# Fitting a minibinder to FliW

FliW, a flagellar assembly factor from Paenibacillus, presents greasy side chains interspersed with charged groups and exposed backbone. A binder must cover the nonpolar patches without leaving polar groups buried and unpaired.

Target sequence: MEVKSSRLGILQVKEEDIITFQNGILGFPESKEYVWVHSIEPDLPIECLQCTIDEQFSFMIVDPFLFAPEYVFDLSEGIKQSLEITSKNHVIVRVILTARPDNRTTLNLRAPLIMNVNNNRATQIILDGPQYQLQYPIGRG

Starting design, a 66-residue minibinder: MRFSLESLAKIGTTDPLARRFARRAKRYAALSAEGKRRKRERWIRIIADAIRRGNVAALFTEPRRR

This is the structural model for those sequences.
């Protein structure tokens, strides 16, 4: 199938590879289906989630543990059940990266994306605690 | 269920994409603190440059298959 992206052009994707966010992503609850696009450079830890129904909606995502090595959190039983998670082996964690015009780059460590690659179901969760910053600066650690 | 850099290195041993993520995480974890900092700074520079120039497409390939 074709997915249009204002950032990436026309993407050719298999329907079996679509990631479904049951409750959307914060601020965009109606946008539930995304294409998970990986970097051309194998070592570059950047990916893109492109909404399938709105070419203007895409998110840059990264592996937070590569940029914030002290980042740690617990996943509740309710979330594990809703995503049908039975093993850590099928769970990928990502956070949204924002590059600002003032050359600052931040990660949303408060609201990670939890993706089950076994069934392509995902959710964004909200973490409690003052250590979980919405705009965590990177490049300082 | 707890997630951290240590637990992430054990993820997805059979899925080819997840194995690529795990290998990258292992190589990164093996770097010294200085090596890790330099790697992160280089990654951030590449990513921020692409976004600032409005050319993020250069970072990605089209998904074709798993």
């Amino acid at each position: 199938m074709e997915v249009k992206s204002s950032r990436l052009g026309i993407l050719q994707v298999k329907e079996e590879d679509i990631i479904t966010f049951q409750n959307g992503i914060l601020g965009f609850p109606e946008s539930k289906e995304y294409v998970w696009v990986h970097s051309i450079e194998p070592d570059l830890p950047i990916e893109c989630l492109q909404c399938t129904i709105d070419e203007q909606f895409s998110f840059m995502i990264v592996d937070p543990f590569l940029f914030a090595p002290e980042y740690v959190f617990d996943l509740s039983e309710g979330i594990k059940q809703s995503l049908e998670i039975t093993s850590k082996n099928h769970v990928i964690v990502r956070v949204i990266l924002t590059a600002r015009p003032d050359n600052r780059t931040t990660l949303n460590l408060r609201a990670p994306l939890i993706m089950n690659v076994n069934n392509n179901r995902a959710t964004q969760i909200i973490l409690d605690g003052p250590q979980y910053q919405l705009q965590y600066p990177i490049g300082r650690g | 269920m707890r997630f951290s850099l240590e637990s992430l290195a054990k993820i997805g041993t059979t899925d080819p994409l997840a194995r690529r993520f795990a290998r990258r995480a292992k190589r990164y974890a093996a770097l010294s603190a200085e090596g890790k900092r330099r790697k992160r700074e280089r990654w951030i520079r590449i990513i921020a440059d692409a976004i600032r120039r409005g050319n993020v497409a250069a970072l990605f390939t089209e998904p074709r298959r798993r």

All structures and outcomes here are computed, and none has been confirmed by experiment. Each mutant makes one substitution in the running best, initially the starting design, and is compared with it.

## The chain ends and helices 3 and 4

Problem: Pro63, in the binder's tail, rests against target Val13, Val35 and Val37. What does Pro63Ala do?

Solution: The score is about level. Alanine makes no lasting contact, so the proline's packing seems dispensable.

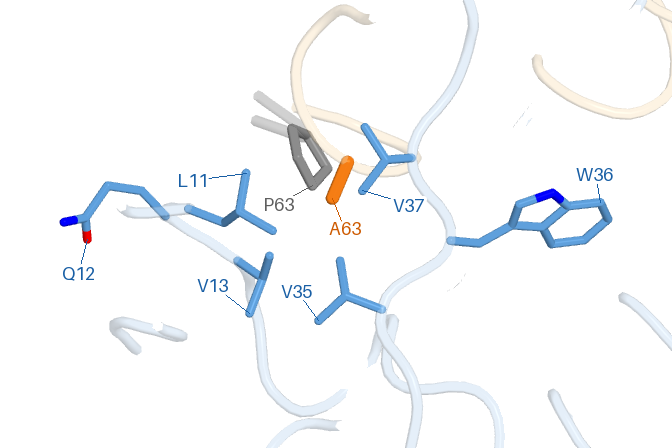
Pro63Ala near target Val13, Val35 and Val37, with the old side chain gray, the new one orange and target residues blue. Here and below, any dashes link polar atoms that lie close in one sampled model; the text goes by what most predictions agree on, which may be fewer bonds.

Problem: Ser4, just past the binder's opening strand, touches target Val72. How does Ser4Thr fare?

Solution: It is computed to be neutral. Threonine also meets Val72, and its extra methyl apparently adds little.

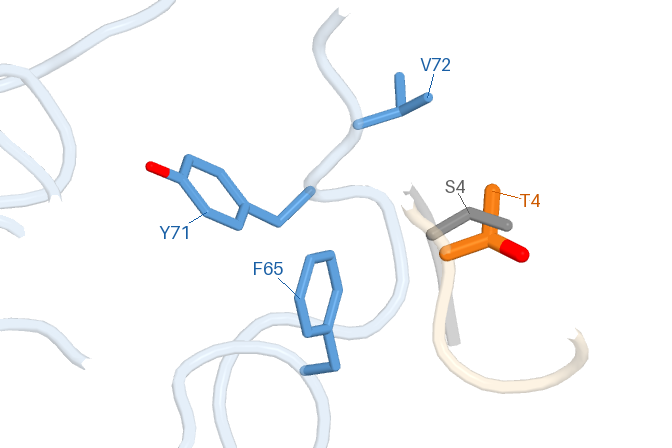
Ser4Thr with target Phe65, Tyr71 and Val72.

Problem: Phe60 in helix 4 lies among target Leu8, Val37, Ile46, Glu47 and Cys48. What follows from Phe60Asp?

Solution: The mutant is predicted to bind far worse. Aspartate manages only a backbone-involving hydrogen bond with target Arg7, the binder shifts, and its Arg24 and Arg27 lose contact with target Asp43. A carboxylate probably cannot settle in this largely nonpolar pocket.

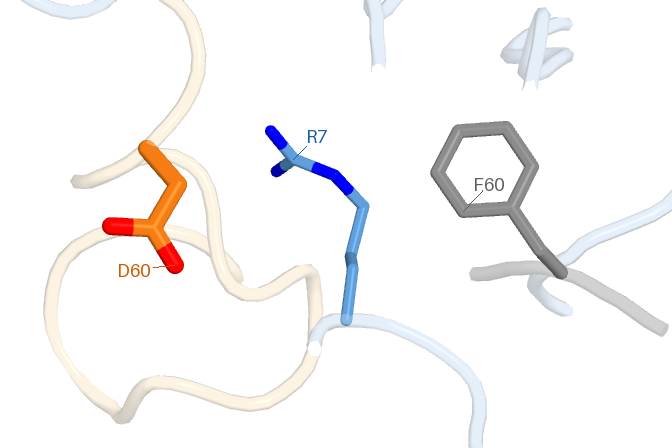
Phe60Asp and target Arg7, with the old binder overlaid on the new pose.

Problem: Ile51 in helix 3 contacts target Ala99. Does Ile51Val matter?

Solution: Hardly, by the score. Valine still reaches Ala99, so the smaller branched side chain seems sufficient.

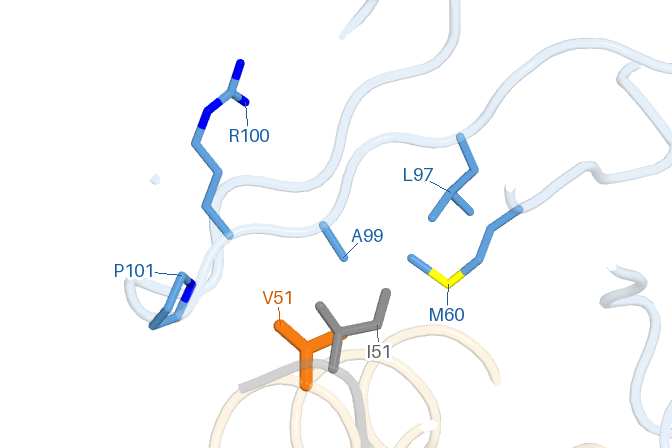
Ile51Val near target Met60, Leu97 and Ala99.

Problem: The binder's last residue, Arg66, only grazes target Asp17. What comes of Arg66Val?

Solution: Predicted binding is essentially unchanged. Valine finds no regular partner, and the lost charge was probably doing little.

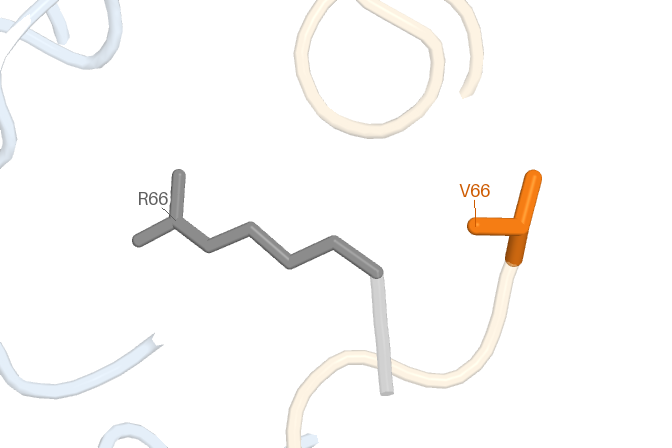
Arg66Val, with the old binder overlaid on the new pose and no target residue close enough to draw.

Problem: Arg40 in helix 3 leans on target Leu66 and Phe67. How does Arg40Phe compare?

Solution: It is inferior by the score. The ring touches Phe67 and Ile138 of the target but leaves Leu66. Arginine's flexible chain may follow this surface better than a rigid ring.

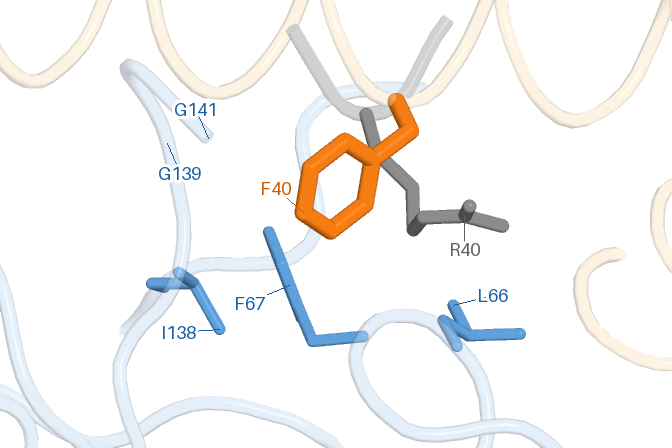
Arg40Phe with target Leu66, Phe67 and Ile138.

## The binder's loops

Problem: Ile11, in the loop after helix 1, brushes target Asn89, Val91 and Ile92. What is the effect of Ile11Leu?

Solution: It is expected neither to help nor to hurt. Leucine sits more firmly against Asn89 and Ile92, but binder Thr61 loses its hold on target His38 and Ile40, possibly offsetting any gain.

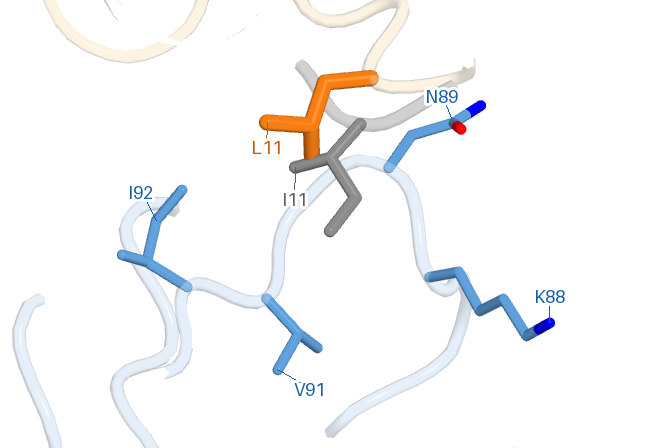
Ile11Leu beside target Asn89, Val91 and Ile92.

Problem: What happens when Pro63Tyr replaces the proline lying on target Val13, Val35 and Val37?

Solution: The score barely moves. Like alanine, tyrosine forms no persistent contact, suggesting a loosely held tail.

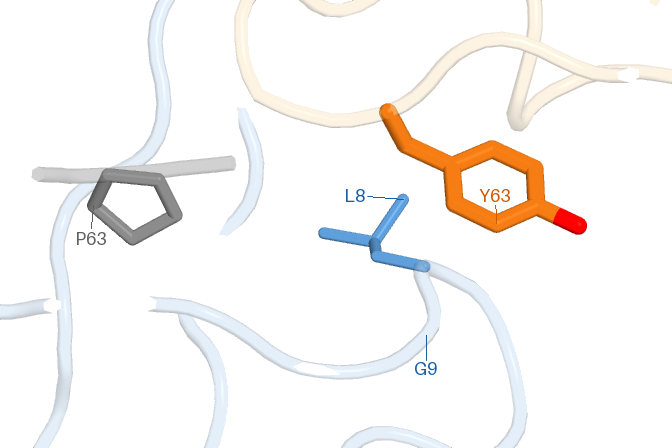
Pro63Tyr near target Leu8 and Gly9, with the old binder overlaid on the new pose.

Problem: Thr61, just after helix 4, shares a backbone hydrogen bond with target His38 and touches Ile40. What does Thr61Arg do?

Solution: It is predicted to bind better and becomes the running best. Arginine keeps the hydrogen bond and lies against His38 instead of Ile40, perhaps bracing that backbone pairing. Farther off, binder Ile11 and Thr13 gain contacts with target Lys88 and Asn89, respectively, so the benefit may not be wholly local.

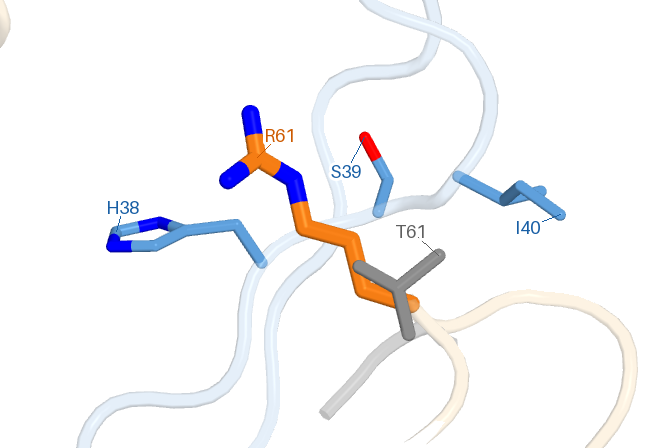
Thr61Arg with target His38, Ser39 and Ile40.

## The C-terminal third of the binder

Problem: With Arg61 in place, Phe60 contacts target Leu8, Ile46, Glu47 and Cys48. How does Phe60Val fare?

Solution: The two designs score about equally. Valine keeps Leu8 and Glu47, exchanging the others for Val37, His38 and Ser39. Nonpolar character seems to matter more here than an aromatic ring.

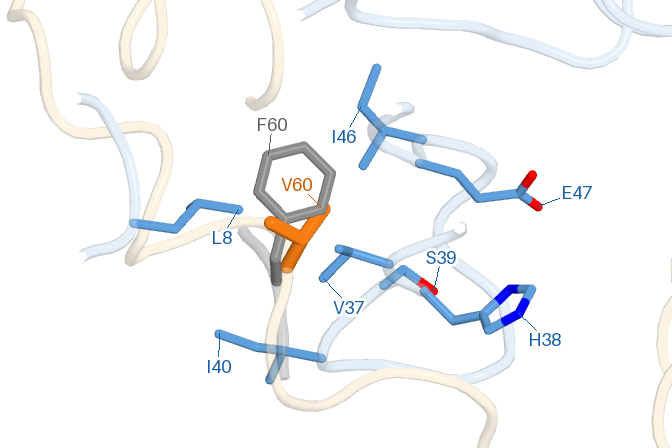
Phe60Val among target Leu8, Val37, His38, Ser39 and Glu47.

Problem: Arg66 now has no regular partner on the target. What does Arg66Lys change?

Solution: Nothing appreciable in the prediction. Lysine keeps the charge and is equally unengaged.

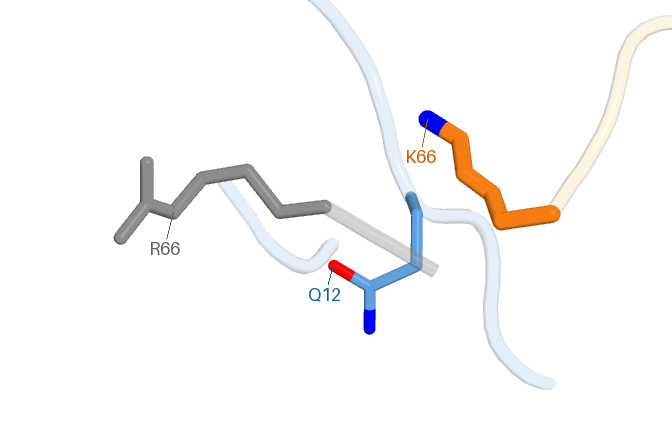
Arg66Lys and target Gln12, with the old binder overlaid on the new pose.

Problem: What does Ile51Trp do where isoleucine meets target Ala99?

Solution: The substitution is computed to be unfavorable, although tryptophan reaches target Met60 and Arg100 as well as Ala99. Since valine is tolerated, the bulky ring may fit awkwardly despite touching more.

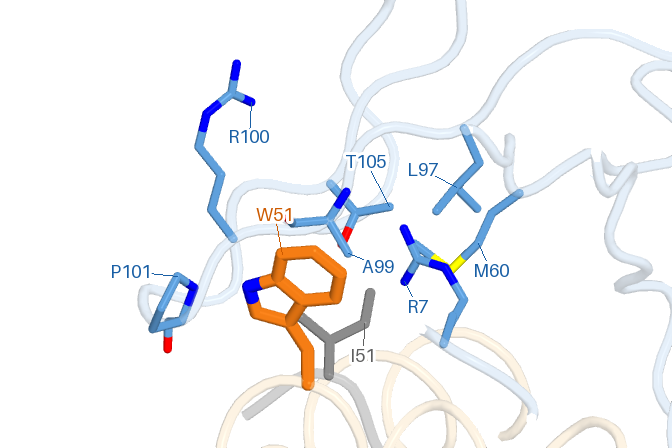
Ile51Trp with target Met60, Ala99 and Arg100.

Problem: Does Arg66Ile make a difference at the unattached end of the binder?

Solution: It too is computed to be neutral. Isoleucine stays free of the target, so neither charge nor greasiness appears to count here.

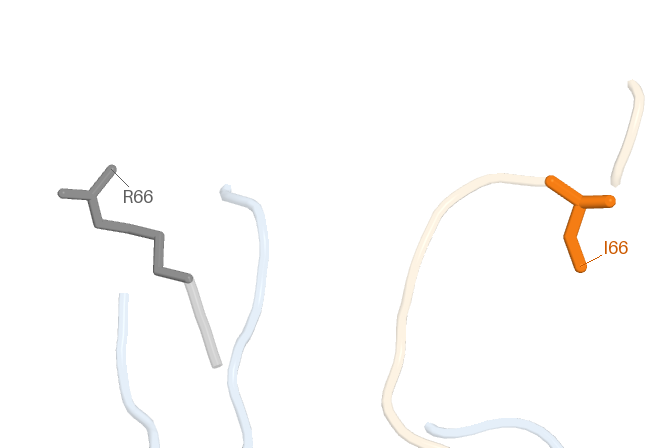
Arg66Ile, with the old binder overlaid on the new pose and no target residue within drawing range.

## Helix 2 and the target's acidic loop

Problem: Binder Arg24 hydrogen-bonds to the backbone of target Pro42 and Leu44, touches Asp43, Pro45 and Leu66, and forms a salt bridge with Glu47, though it also lies near the like-charged Arg94. What follows from Arg24Ser?

Solution: It is predicted to destabilize the complex greatly. Serine retains only the bond to Pro42, and binder Ile11 and Gly12 lose contacts with target Asn89. Arginine's reach and pairing evidently outweigh any repulsion from Arg94.

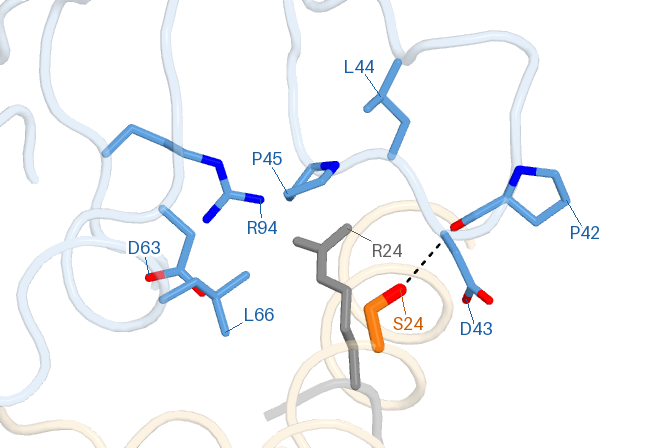
Arg24Ser near target Pro42, Asp43, Leu44 and Arg94.

Problem: How does Arg24Val compare with that same arginine, bonded to the target loop and Glu47?

Solution: It is far inferior by the score. Valine touches only Asp43, and its side chain can form neither hydrogen bonds nor a salt bridge. Both short replacements point to a need for a long, positively charged donor.

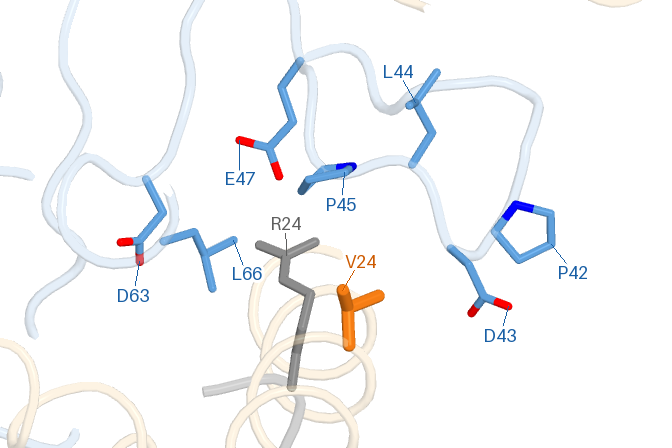
Arg24Val near target Asp43, Pro45 and Glu47.

## The contact faces of helices 3 and 4

Problem: Ile44 in helix 3 sits against target Phe67 and Ile138. What does Ile44Met bring?

Solution: Predicted binding stays much the same. Methionine keeps both contacts and adds Gly139, so either nonpolar shape seems to serve.

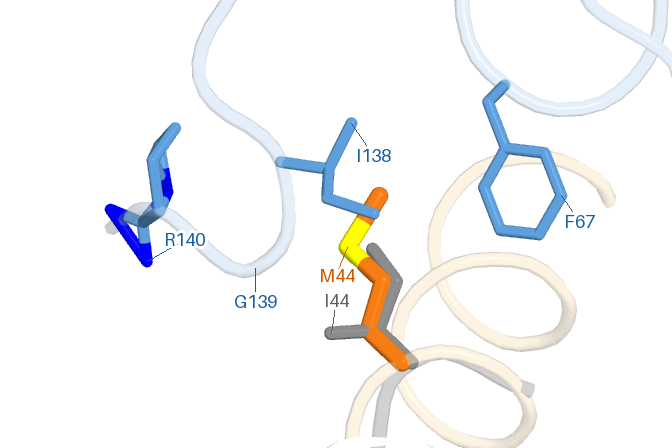
Ile44Met with target Phe67, Ile138 and Gly139.

Problem: Ala48, a turn further along, makes no consistent target contact. What comes of Ala48Leu?

Solution: It is predicted to stabilize the complex and is carried forward as the running best. Leucine reaches target Thr105 and Gly139, while binder Ile47 gains contact with target Phe67. The longer side chain probably fills space that alanine leaves empty.

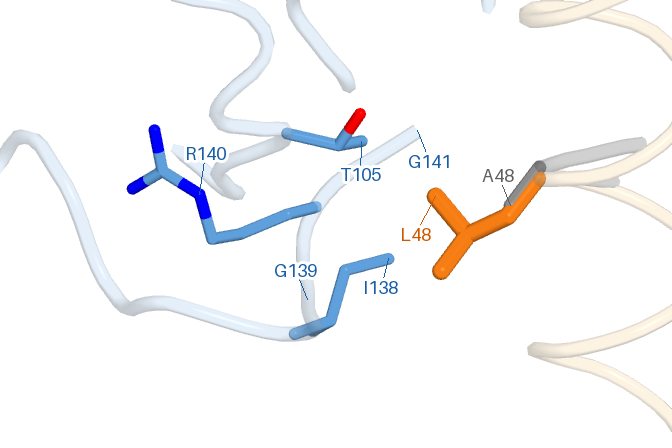
Ala48Leu with target Thr105 and Gly139.

Problem: Phe60 still occupies the pocket of target Leu8, Ile46, Glu47 and Cys48. How does Phe60Arg fare?

Solution: It is expected to hurt severely. Arginine touches only Leu8, and binder Leu59 loses its backbone hydrogen bond with target Ile40. With aspartate also costly and valine tolerated, the pocket appears to reject either charge.

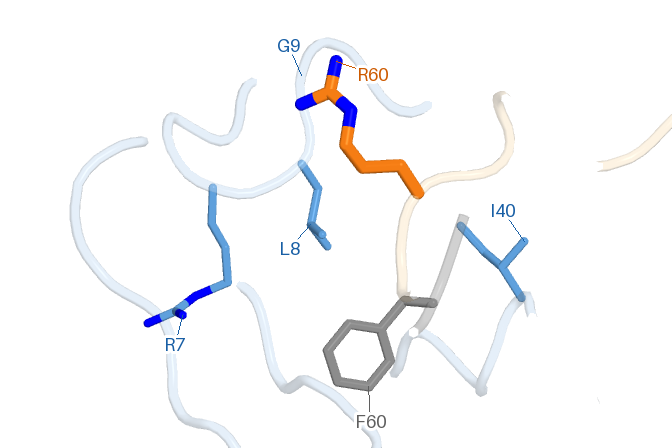
Phe60Arg near target Leu8 and Ile40, with the old binder overlaid on the new pose.

Problem: What does Arg40Trp do where arginine lies along target Leu66 and Phe67?

Solution: The mutant is predicted to bind worse. Tryptophan only skims those residues, which suggests, as phenylalanine does, that a rigid ring fits here poorly.

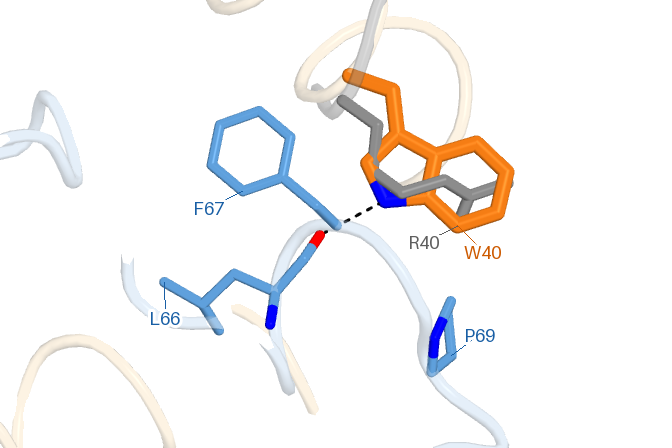
Arg40Trp near target Leu66, Phe67 and Pro69.

## The resulting complex

The best design carries Thr61Arg and Ala48Leu. It is far superior to the start by the score, and its interface is predicted with confidence.

Final sequence: MRFSLESLAKIGTTDPLARRFARRAKRYAALSAEGKRRKRERWIRIILDAIRRGNVAALFREPRRR

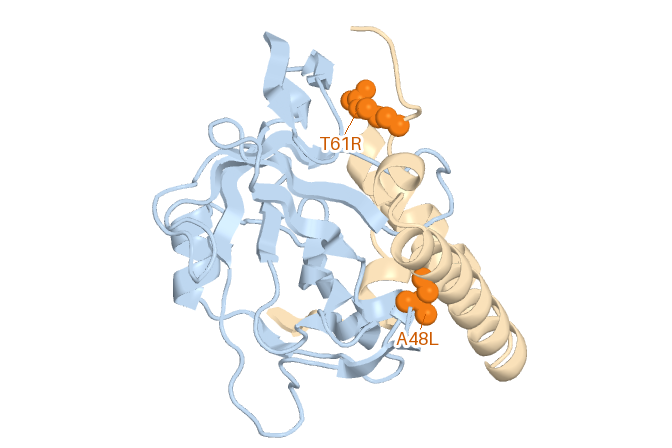
The final complex, with the target pale blue, the binder pale orange and the substituted side chains as orange spheres.

## What FliW wants from a binder

The predictions favor arginine at binder position 24, reaching the target's loop backbone and Glu47, and a nonpolar residue at 60, either phenylalanine or valine. Along helix 3 they favor arginine over aromatic rings at 40, and moderate aliphatic side chains at 44, 48 and 51, with leucine preferred to alanine at 48. Arginine is favored at 61, although it is not among the final model's steady contacts, leaving the reason uncertain.

The binder's Met1 to Phe3 strand pairs with target Phe73 and Leu75, and its Trp43 lies among target Leu44, Pro45, Leu66 and Phe67. Both look central, but no mutant tests them. Positions 4, 11, 63 and 66 tolerate the substitutions tried.

The predictions argue most strongly against charge at 60 and short side chains at 24, and also against aromatic rings at 40 and tryptophan at 51, even where a ring touches more of the target.